User: The target is the 3-isopropylmalate dehydratase small subunit.

Target sequence: MGKIFRFGDDVNTDEIIPGRYNVTTDPKALAEHCFFEVRPDFSKTVKTGDFIVAGENFGCGSSREHAPIAIKASGVKAVIAKSFARIFYRNCINIGLPIMISDELYDLVQDGEEIEVNLKEGRINILKTGKDIRSQGFPEFILKIIDAGGIVNFLKNHDIGELEDGI

Starting minibinder: SEDEEREMWAEIHDVARDLIKLLGDDQSLAALRRRLRFYEIVLRELPDSPENREFRAEFQRKARETRAKIAALEGQ

Co-folded model of the target and the binder:
């Protein structure tokens, strides 16, 4: 369960993390400046398990992974939007930041409201009203990639049994 | 909606392709077996539905090609 940070349509990667902060790859530094110019209190008010809820085309603009890294490092549990830029969607899965597509949620909630999310079942519960929203859940291999913290870590975890069997 | 579901499956297909690409194209027996395992996992977990039909056919073909390569190496 967590609070939502509600954004509009066409939130681009420069709005998520201003380009001047791309000189670092340190996740903590990126998280400290996440949404710095459009929501300057985000990094100070976001808590682990909170959510981003947005309209159409979230993550448009540059394809650099700095934006999804900044969001993940802030402690956001998932980004839920009406739609995503395709490369941003893939980058989120590949680094282990959960995302969901929902047509309905954006229009049913206000900023700061609380939701509960089950990624496997594709279920969202709006706590204020008790309303349940459904979306397509993830296949198990996608959930495993996300749970591993990204595709590179997922591939390493598949090799762990071979190393442990060695002696 | 139907369009949102189709877009979600297209991105899942691309993640699966990215995973295979990251495994590389090494033709050693160990590398071939690893890729085959992932083809089979993806085919098991993707629904057999119209949205997945072409993608499943692509992965089924690649799995068959990989099995043939493994069999040829094991027959040495």
């Amino acid at each position: 369960m967590g609070k939502i940070f509600r954004f509009g349509d066409d939130v681009n990667t420069d709005e998520i993390i201003p380009g001047r902060y791309n000189v670092t790859t340190d996740p903590k530094a990126l998280a400290e400046h996440c949404f710095f110019e459009v929501r300057p209190d985000f990094s100070k008010t976001v808590k682990t398990g909170d959510f981003i809820v947005a309209g159409e085309n979230f993550g448009c603009g540059s394809s650099r992974e700095h934006a999804p890294i900044a969001i993940k490092a802030s402690g956001v549990k998932a980004v839920i939007a009406k739609s995503f830029a395709r490369i941003f969607y893939r980058n989120c899965i590949n680094i282990g930041l959960p995302i969901m597509i929902s047509d309905e949620l954006y229009d049913l909630v206000q900023d700061g409201e609380e939701i509960e999310v089950n990624l496997k079942e594709g279920r969202i519960n709006i706590l204020k009203t008790g309303k349940d929203i459904r979306s397509q859940g993830f296949p198990e291999f996608i959930l495993k990639i996300i749970d591993a913290g990204g595709i590179v870590n997922f591939l390493k975890n598949h090799d762990i049994g071979e190393l442990e069997d060695g002696i | 909606s139907e369009d949102e579901e189709r877009e979600m499956w297209a991105e899942i297909h691309d993640v699966a392709r990215d995973l295979i690409k990251l495994l590389g194209d090494d033709q050693s027996l160990a590398a071939l077996r690893r890729r085959l395992r992932f083809y089979e996992i993806v085919l098991r977990e993707l629904p057999d539905s119209p949205e997945n039909r072409e993608f499943r056919a692509e992965f089924q073909r690649k799995a068959r090609e990989t099995r043939a390569k493994i069999a040829a190496l094991e027959g040495q």

Expert: Every structure and outcome here is computed rather than measured, with each effect judged by comparing predicted interfaces.

User: What does W9Y do to the binder?

Expert: It comes out behind in the prediction. Binder Trp9 rests against target Gln136 and Pro139, whereas the tyrosine variant cannot be placed on the target with confidence. A smaller ring may cover that loop less well, but there are no reliable new contacts to check this against. The starting sequence remains the working design.

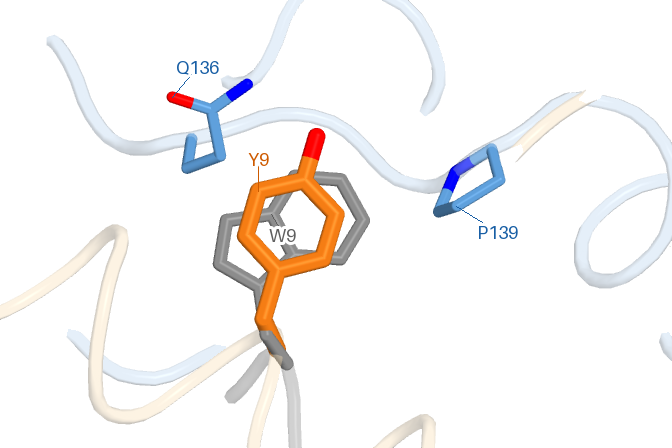
W9Y beside target Gln136 and Pro139, with the old side chain in gray, the new one in orange and target residues in blue. These views use one predicted model apiece and draw its polar contacts as dashes; the text follows the consensus of the predictions, so the two can differ.

User: How about L46Q?

Expert: This change is predicted to be damaging. Leu46, in a binder loop, lies against target Pro139 and Phe141, and glutamine leaves the binder's placement uncertain. A polar amide probably suits those nonpolar rings less well, and leucine stays.

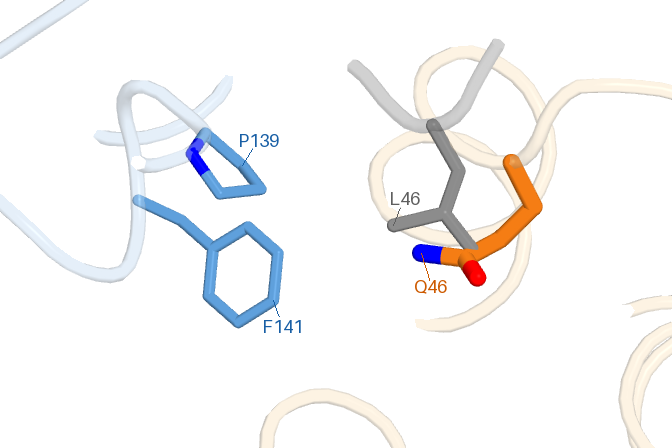
L46Q with target Pro139 and Phe141.

User: And R34Y, in the binder's second helix?

Expert: The variant falls behind the working design and is dropped. Binder Arg34 forms a salt bridge with target Asp159, which neutral tyrosine cannot make. No dependable arrangement emerges for the variant, so it is unclear whether the bridge or the new ring is the reason.

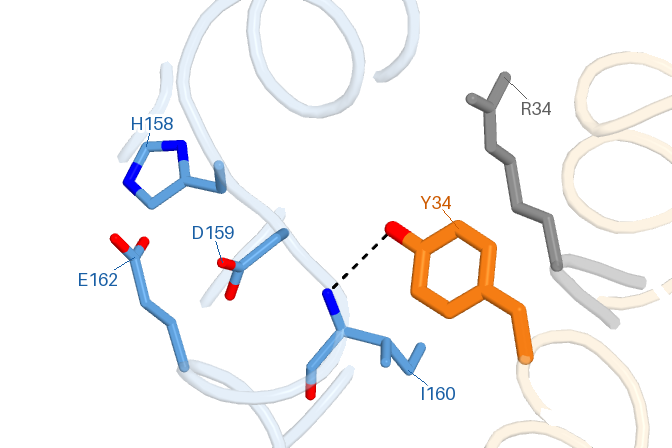
R34Y near target His158, Asp159, Ile160 and Glu162.

User: What happens with L23I?

Expert: It is predicted to be tolerated, with no gain, so leucine stays. Binder Leu23 sits against target Leu155, which isoleucine only grazes. The bridge from binder Arg34 to target Asp159 also disappears, suggesting that this pair is not essential.

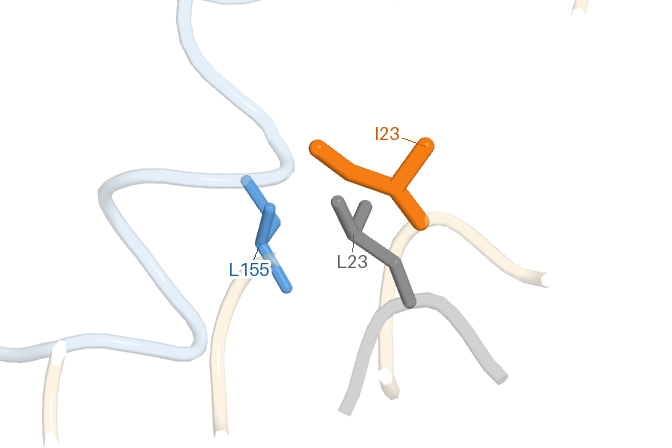
L23I next to target Leu155.

User: What if I12W and R34T go in together?

Expert: The pair comes out behind in the prediction, and neither is kept. Binder Ile12 nestles among target Pro139, Phe141 and Ile142, while binder Arg34 pairs with target Asp159. The variant has no trustworthy placement. Tryptophan may be too bulky for that patch, but its effect cannot be separated from the threonine's.

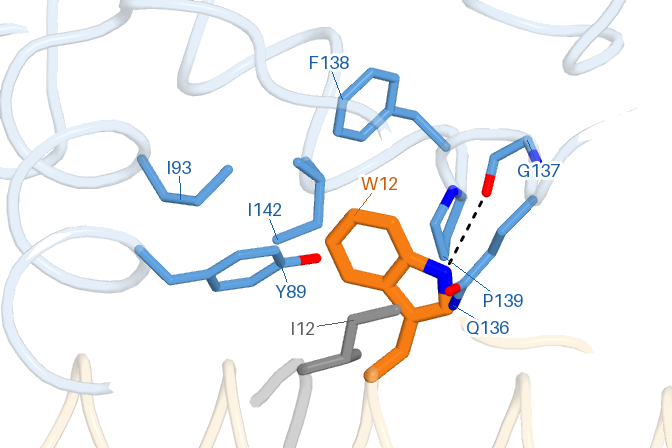
I12W among target Tyr89, Ile93, Phe138, Pro139 and Ile142.

User: How does E45Q fare?

Expert: It comes out far ahead in the prediction and enters the working design. Glu45, in the binder's second helix, touches target Glu140 and Phe141 and hydrogen-bonds to the latter's backbone, but its charge sits close to that of Glu140. Glutamine keeps those contacts and also bonds to the backbone of target Glu140 and Leu163. The likely benefit is less repulsion, together with an amide that both donates and accepts hydrogen bonds.

Elsewhere, binder Val15, Arg37 and Phe38 gain contacts with target Ile151, Ile160 and Leu163, respectively. Binder Arg34 loses its salt bridge, and binder Leu19 leaves target Phe154.

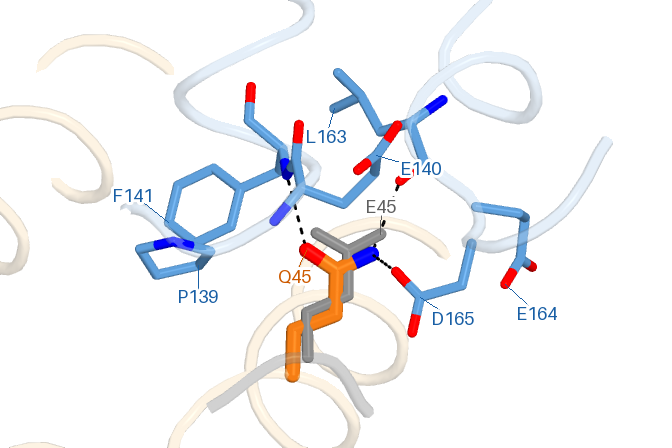
E45Q beside target Glu140, Phe141, Leu163 and Asp165.

User: And Q45M at the same position?

Expert: Methionine is predicted to be strongly damaging, so glutamine stays. It touches target Phe141 and Glu164 but gives up the amide's hydrogen bonds, and binder Val15 and Leu19 both lose target Ile151. Since methionine is also neutral, avoiding a negative charge seems insufficient: this site appears to favor a partner for the target's backbone.

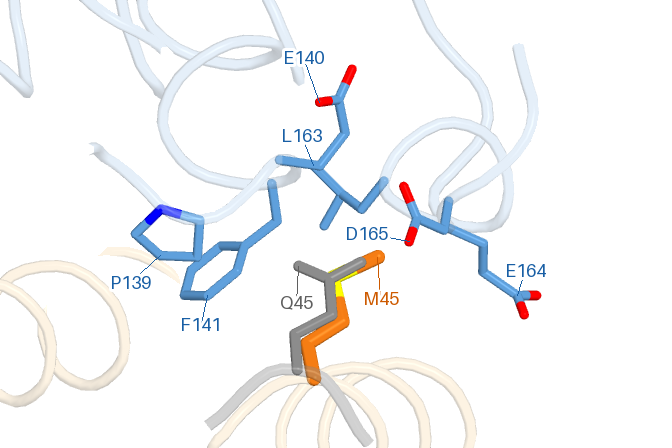
Q45M with target Glu140, Phe141, Leu163 and Glu164.

User: What does E7Q do in the binder's first helix?

Expert: It is predicted to be advantageous and is carried forward. Binder Glu7 only brushes target Arg86, whereas glutamine hydrogen-bonds to the backbone of target Phe84. Binder Met8 and Ile12 also gain contact with target Phe138. The new bond may help seat the helix against the target's loops.

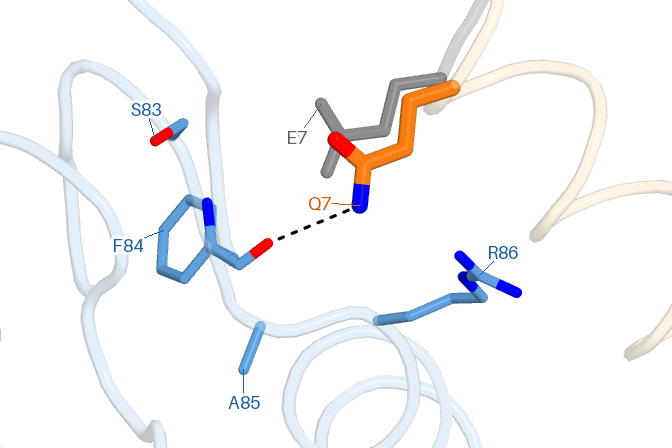
E7Q alongside target Ser83, Phe84, Ala85 and Arg86.

User: What about I12Y with V15T?

Expert: This step lands far behind in the prediction and is discarded. Binder Tyr12 keeps target Pro139 and Phe141 but loses isoleucine's contacts with Phe138 and Ile142. Binder Thr15 trades target Ile93 for Phe141, while binder Leu19 loses target Ile145 and binder Val42 loses target Phe141. The large ring may fit poorly, or threonine's hydroxyl may be unwelcome on a nonpolar surface; the step does not separate the two.

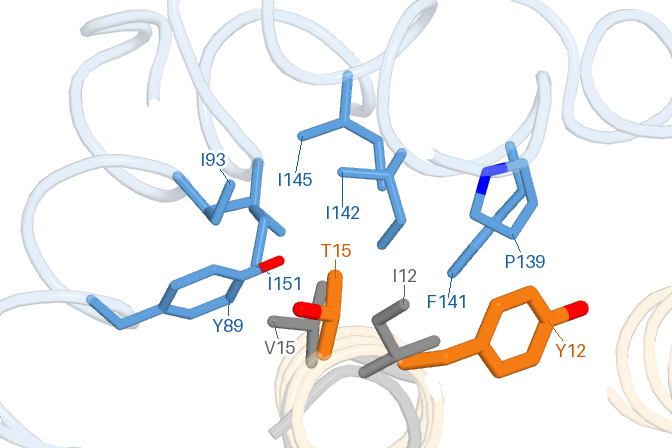
I12Y and V15T among target Ile93, Pro139, Phe141, Ile142 and Ile151.

User: How do D3R and E11G do together?

Expert: They come out ahead in the prediction, and both join the working design. Binder Asp3 has no consistent partner, while arginine forms salt bridges with target Glu56 and Asp103 and hydrogen-bonds to the backbone of target Lys82. Binder Glu11 lies against target Arg86 and Tyr89, with a salt bridge to the arginine; glycine keeps only a faint touch on Tyr89.

A positive charge plausibly suits the acidic pair, and glycine may make room for the helix, but neither can be credited alone. The gain comes despite binder Arg17 now lying near the like charge of target Arg86.

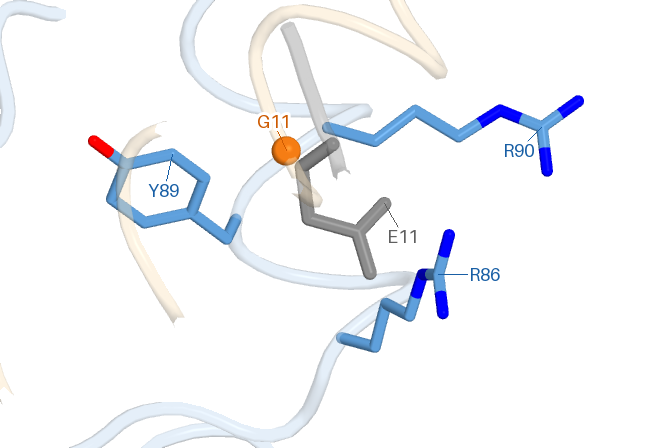
E11G facing target Arg86, Tyr89 and Arg90.

User: What is the effect of M8Q plus I41A?

Expert: The combination is predicted to be damaging and is left out. Binder Gln8 keeps methionine's contacts with target Gln136 and Phe138 and adds hydrogen bonds to the backbone of Gln136 and Gly137. Binder Ala41 still meets target Leu163 and Glu164 but no longer reaches Ile160, and binder Gln45 loses its bond to target Asp165. Reduced nonpolar coverage at either changed position may outweigh the added bonds.

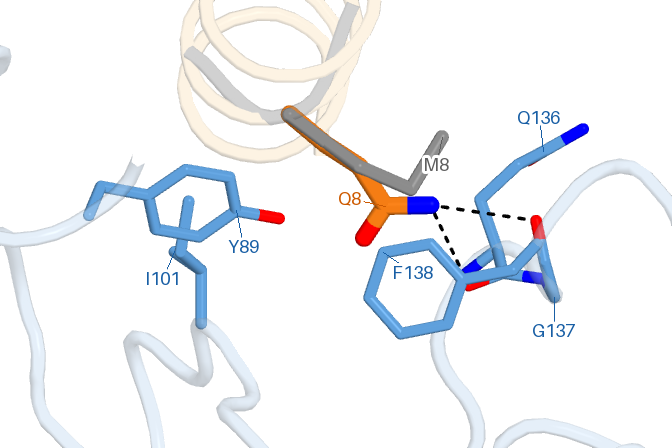
M8Q near target Gln136, Gly137 and Phe138.

User: And Q7L with R37Q?

Expert: The prediction puts this pair about level with the working design, which stays as it is. Binder Leu7 retains target Ile101 but loses Ser83 and the backbone bond to Phe84. Binder Gln37 retains target Ile160 but loses Gly161. The Phe84 bond thus looks dispensable in this setting, perhaps because leucine's nonpolar contact compensates.

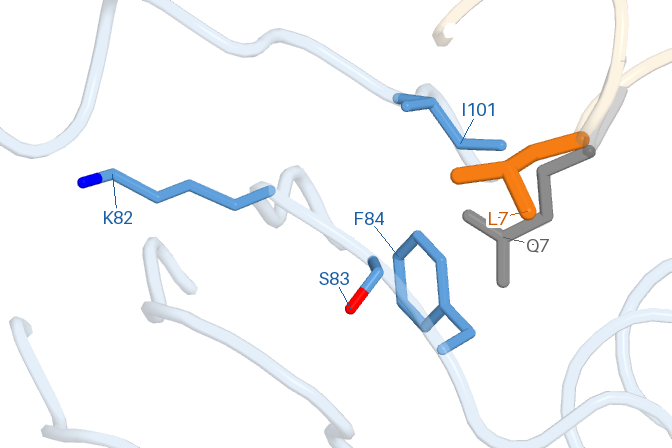
Q7L with target Lys82, Ser83, Phe84 and Ile101.

User: What does W9T do?

Expert: Threonine is predicted to be tolerated, though it is not adopted. It gives up tryptophan's contacts with target Gln136 and Pro139 and finds no lasting partner. Meanwhile, binder Met8, Ala16 and Leu46 pick up target Gly137, Phe141 and Pro139, respectively. The contacts do not explain why tyrosine fares worse in the starting sequence; the working design may now depend less on this position.

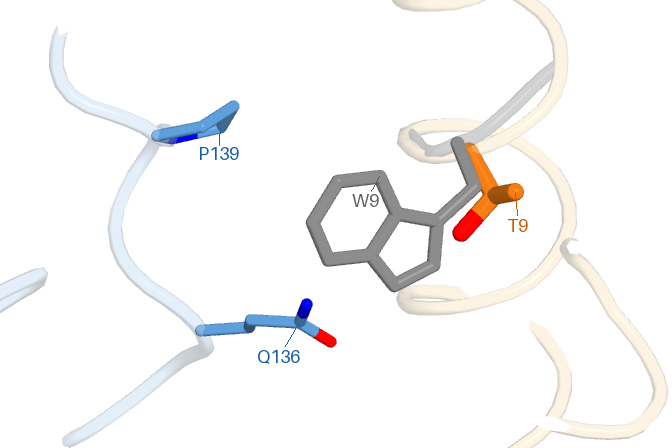
W9T beside target Gln136 and Pro139.

User: How about L19V?

Expert: It makes little difference in the prediction, and leucine is retained. Binder Leu19 spans target Ile145, Ile151 and Leu155, while the shorter valine reaches only Ile151. Binder Ala16 gains target Phe141. A smaller nonpolar side chain seems adequate here.

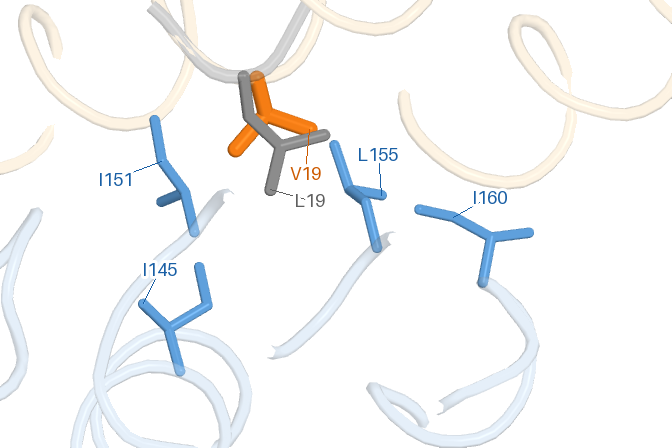
L19V among target Ile145, Ile151, Leu155 and Ile160.

User: What happens with G11L and I12F?

Expert: Together they are predicted to be severely damaging, and neither is kept. Where binder Gly11 scarcely meets target Tyr89, leucine contacts Tyr89, Ile93 and Phe138. Binder Phe12 holds target Pro139 and Phe141 but loses Phe138 and Ile142. Binder Leu19 and Val42 lose target Ile145 and Phe141, respectively, just as in the step containing I12Y. That repeated pattern suggests a ring at position 12 unsettles the interface, although leucine's added bulk could also be responsible.

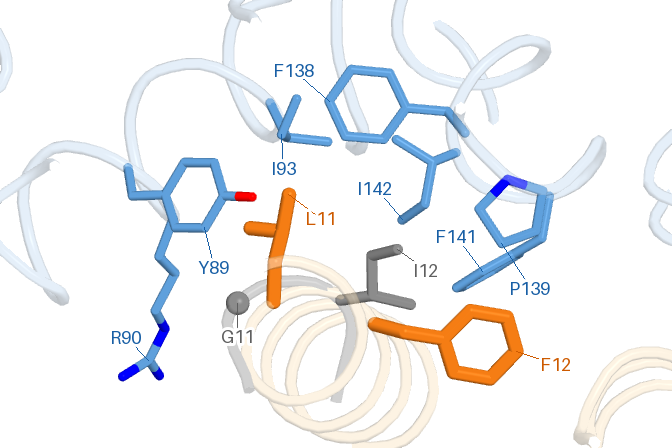
G11L and I12F with target Tyr89, Ile93, Phe138, Pro139, Phe141 and Ile142.

User: And F38I?

Expert: It comes out roughly even in the prediction, so phenylalanine stays. Binder Phe38 leans on target Ile160 and Leu163, whereas isoleucine keeps only Ile160. Binder Ala16 gains target Phe141, and binder Leu19 loses target Ile145. An aromatic ring appears optional at this position.

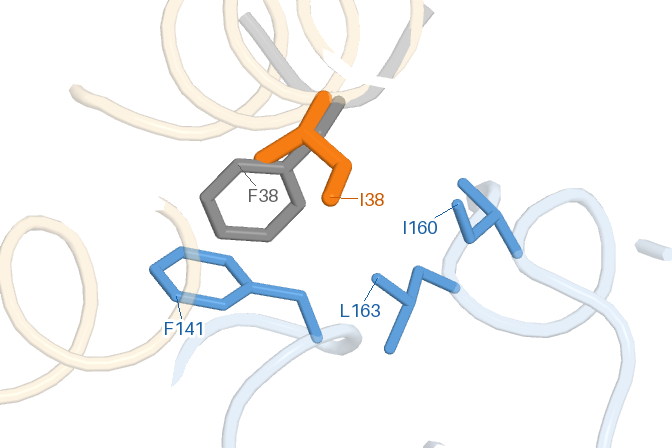
F38I near target Phe141, Ile160 and Leu163.

User: Which design is best overall?

Expert: The working design carrying D3R, E7Q, E11G and E45Q. It comes out far ahead of the start in the prediction, and its interface is modelled with confidence.

Final sequence: SEREERQMWAGIHDVARDLIKLLGDDQSLAALRRRLRFYEIVLRQLPDSPENREFRAEFQRKARETRAKIAALEGQ

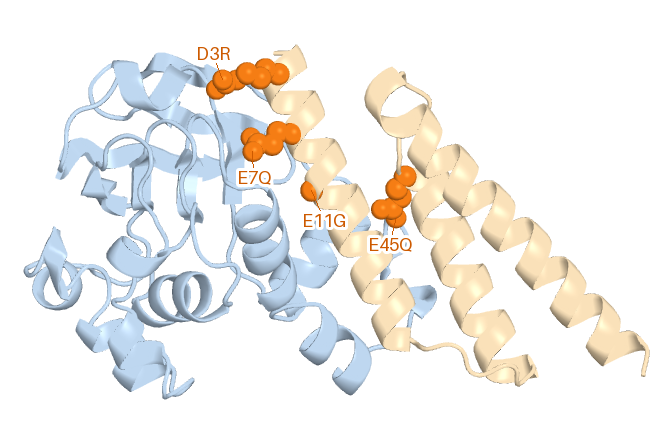
The whole final complex, with the target in pale blue, the binder in pale orange and side chains that differ from the start as orange spheres.

User: What does this target want from a binder?

Expert: The predictions favor a nonpolar core with well-matched polar edges. On the binder's first helix, Met8, Ile12 and Val15 cover the target patch around Ile93, Phe138, Pro139, Phe141 and Ile142, while binder Leu19, Leu22 and Leu23 gather around target Leu155. From the second helix, binder Phe38 and Ile41 cover target Ile160 and Leu163, and binder Val42 joins the loop residue Leu46 on target Phe141. Smaller nonpolar residues are tolerated at binder positions 19 and 38, as is threonine at 9 in the final design.

The clearest polar preference is for glutamine at binder position 45, where a neutral amide can bond to the target's backbone beside Glu140. Glutamine is also favored over glutamate at binder position 7, though leucine is tolerated there alongside R37Q. Binder Arg3, facing target Glu56 and Asp103, is favored in combination with binder Gly11. Binder Asp14 and Asp18 pair with target Arg86 and Arg90, although no step tests them.

The predictions disfavor glutamate or methionine at binder position 45 and, in the starting sequence, glutamine at 46 or tyrosine at 9 or 34. They also disfavor M8Q combined with I41A. Every variant with an aromatic residue at binder position 12 falls behind, always with a second change present, so a compact, branched side chain is the better-supported choice there.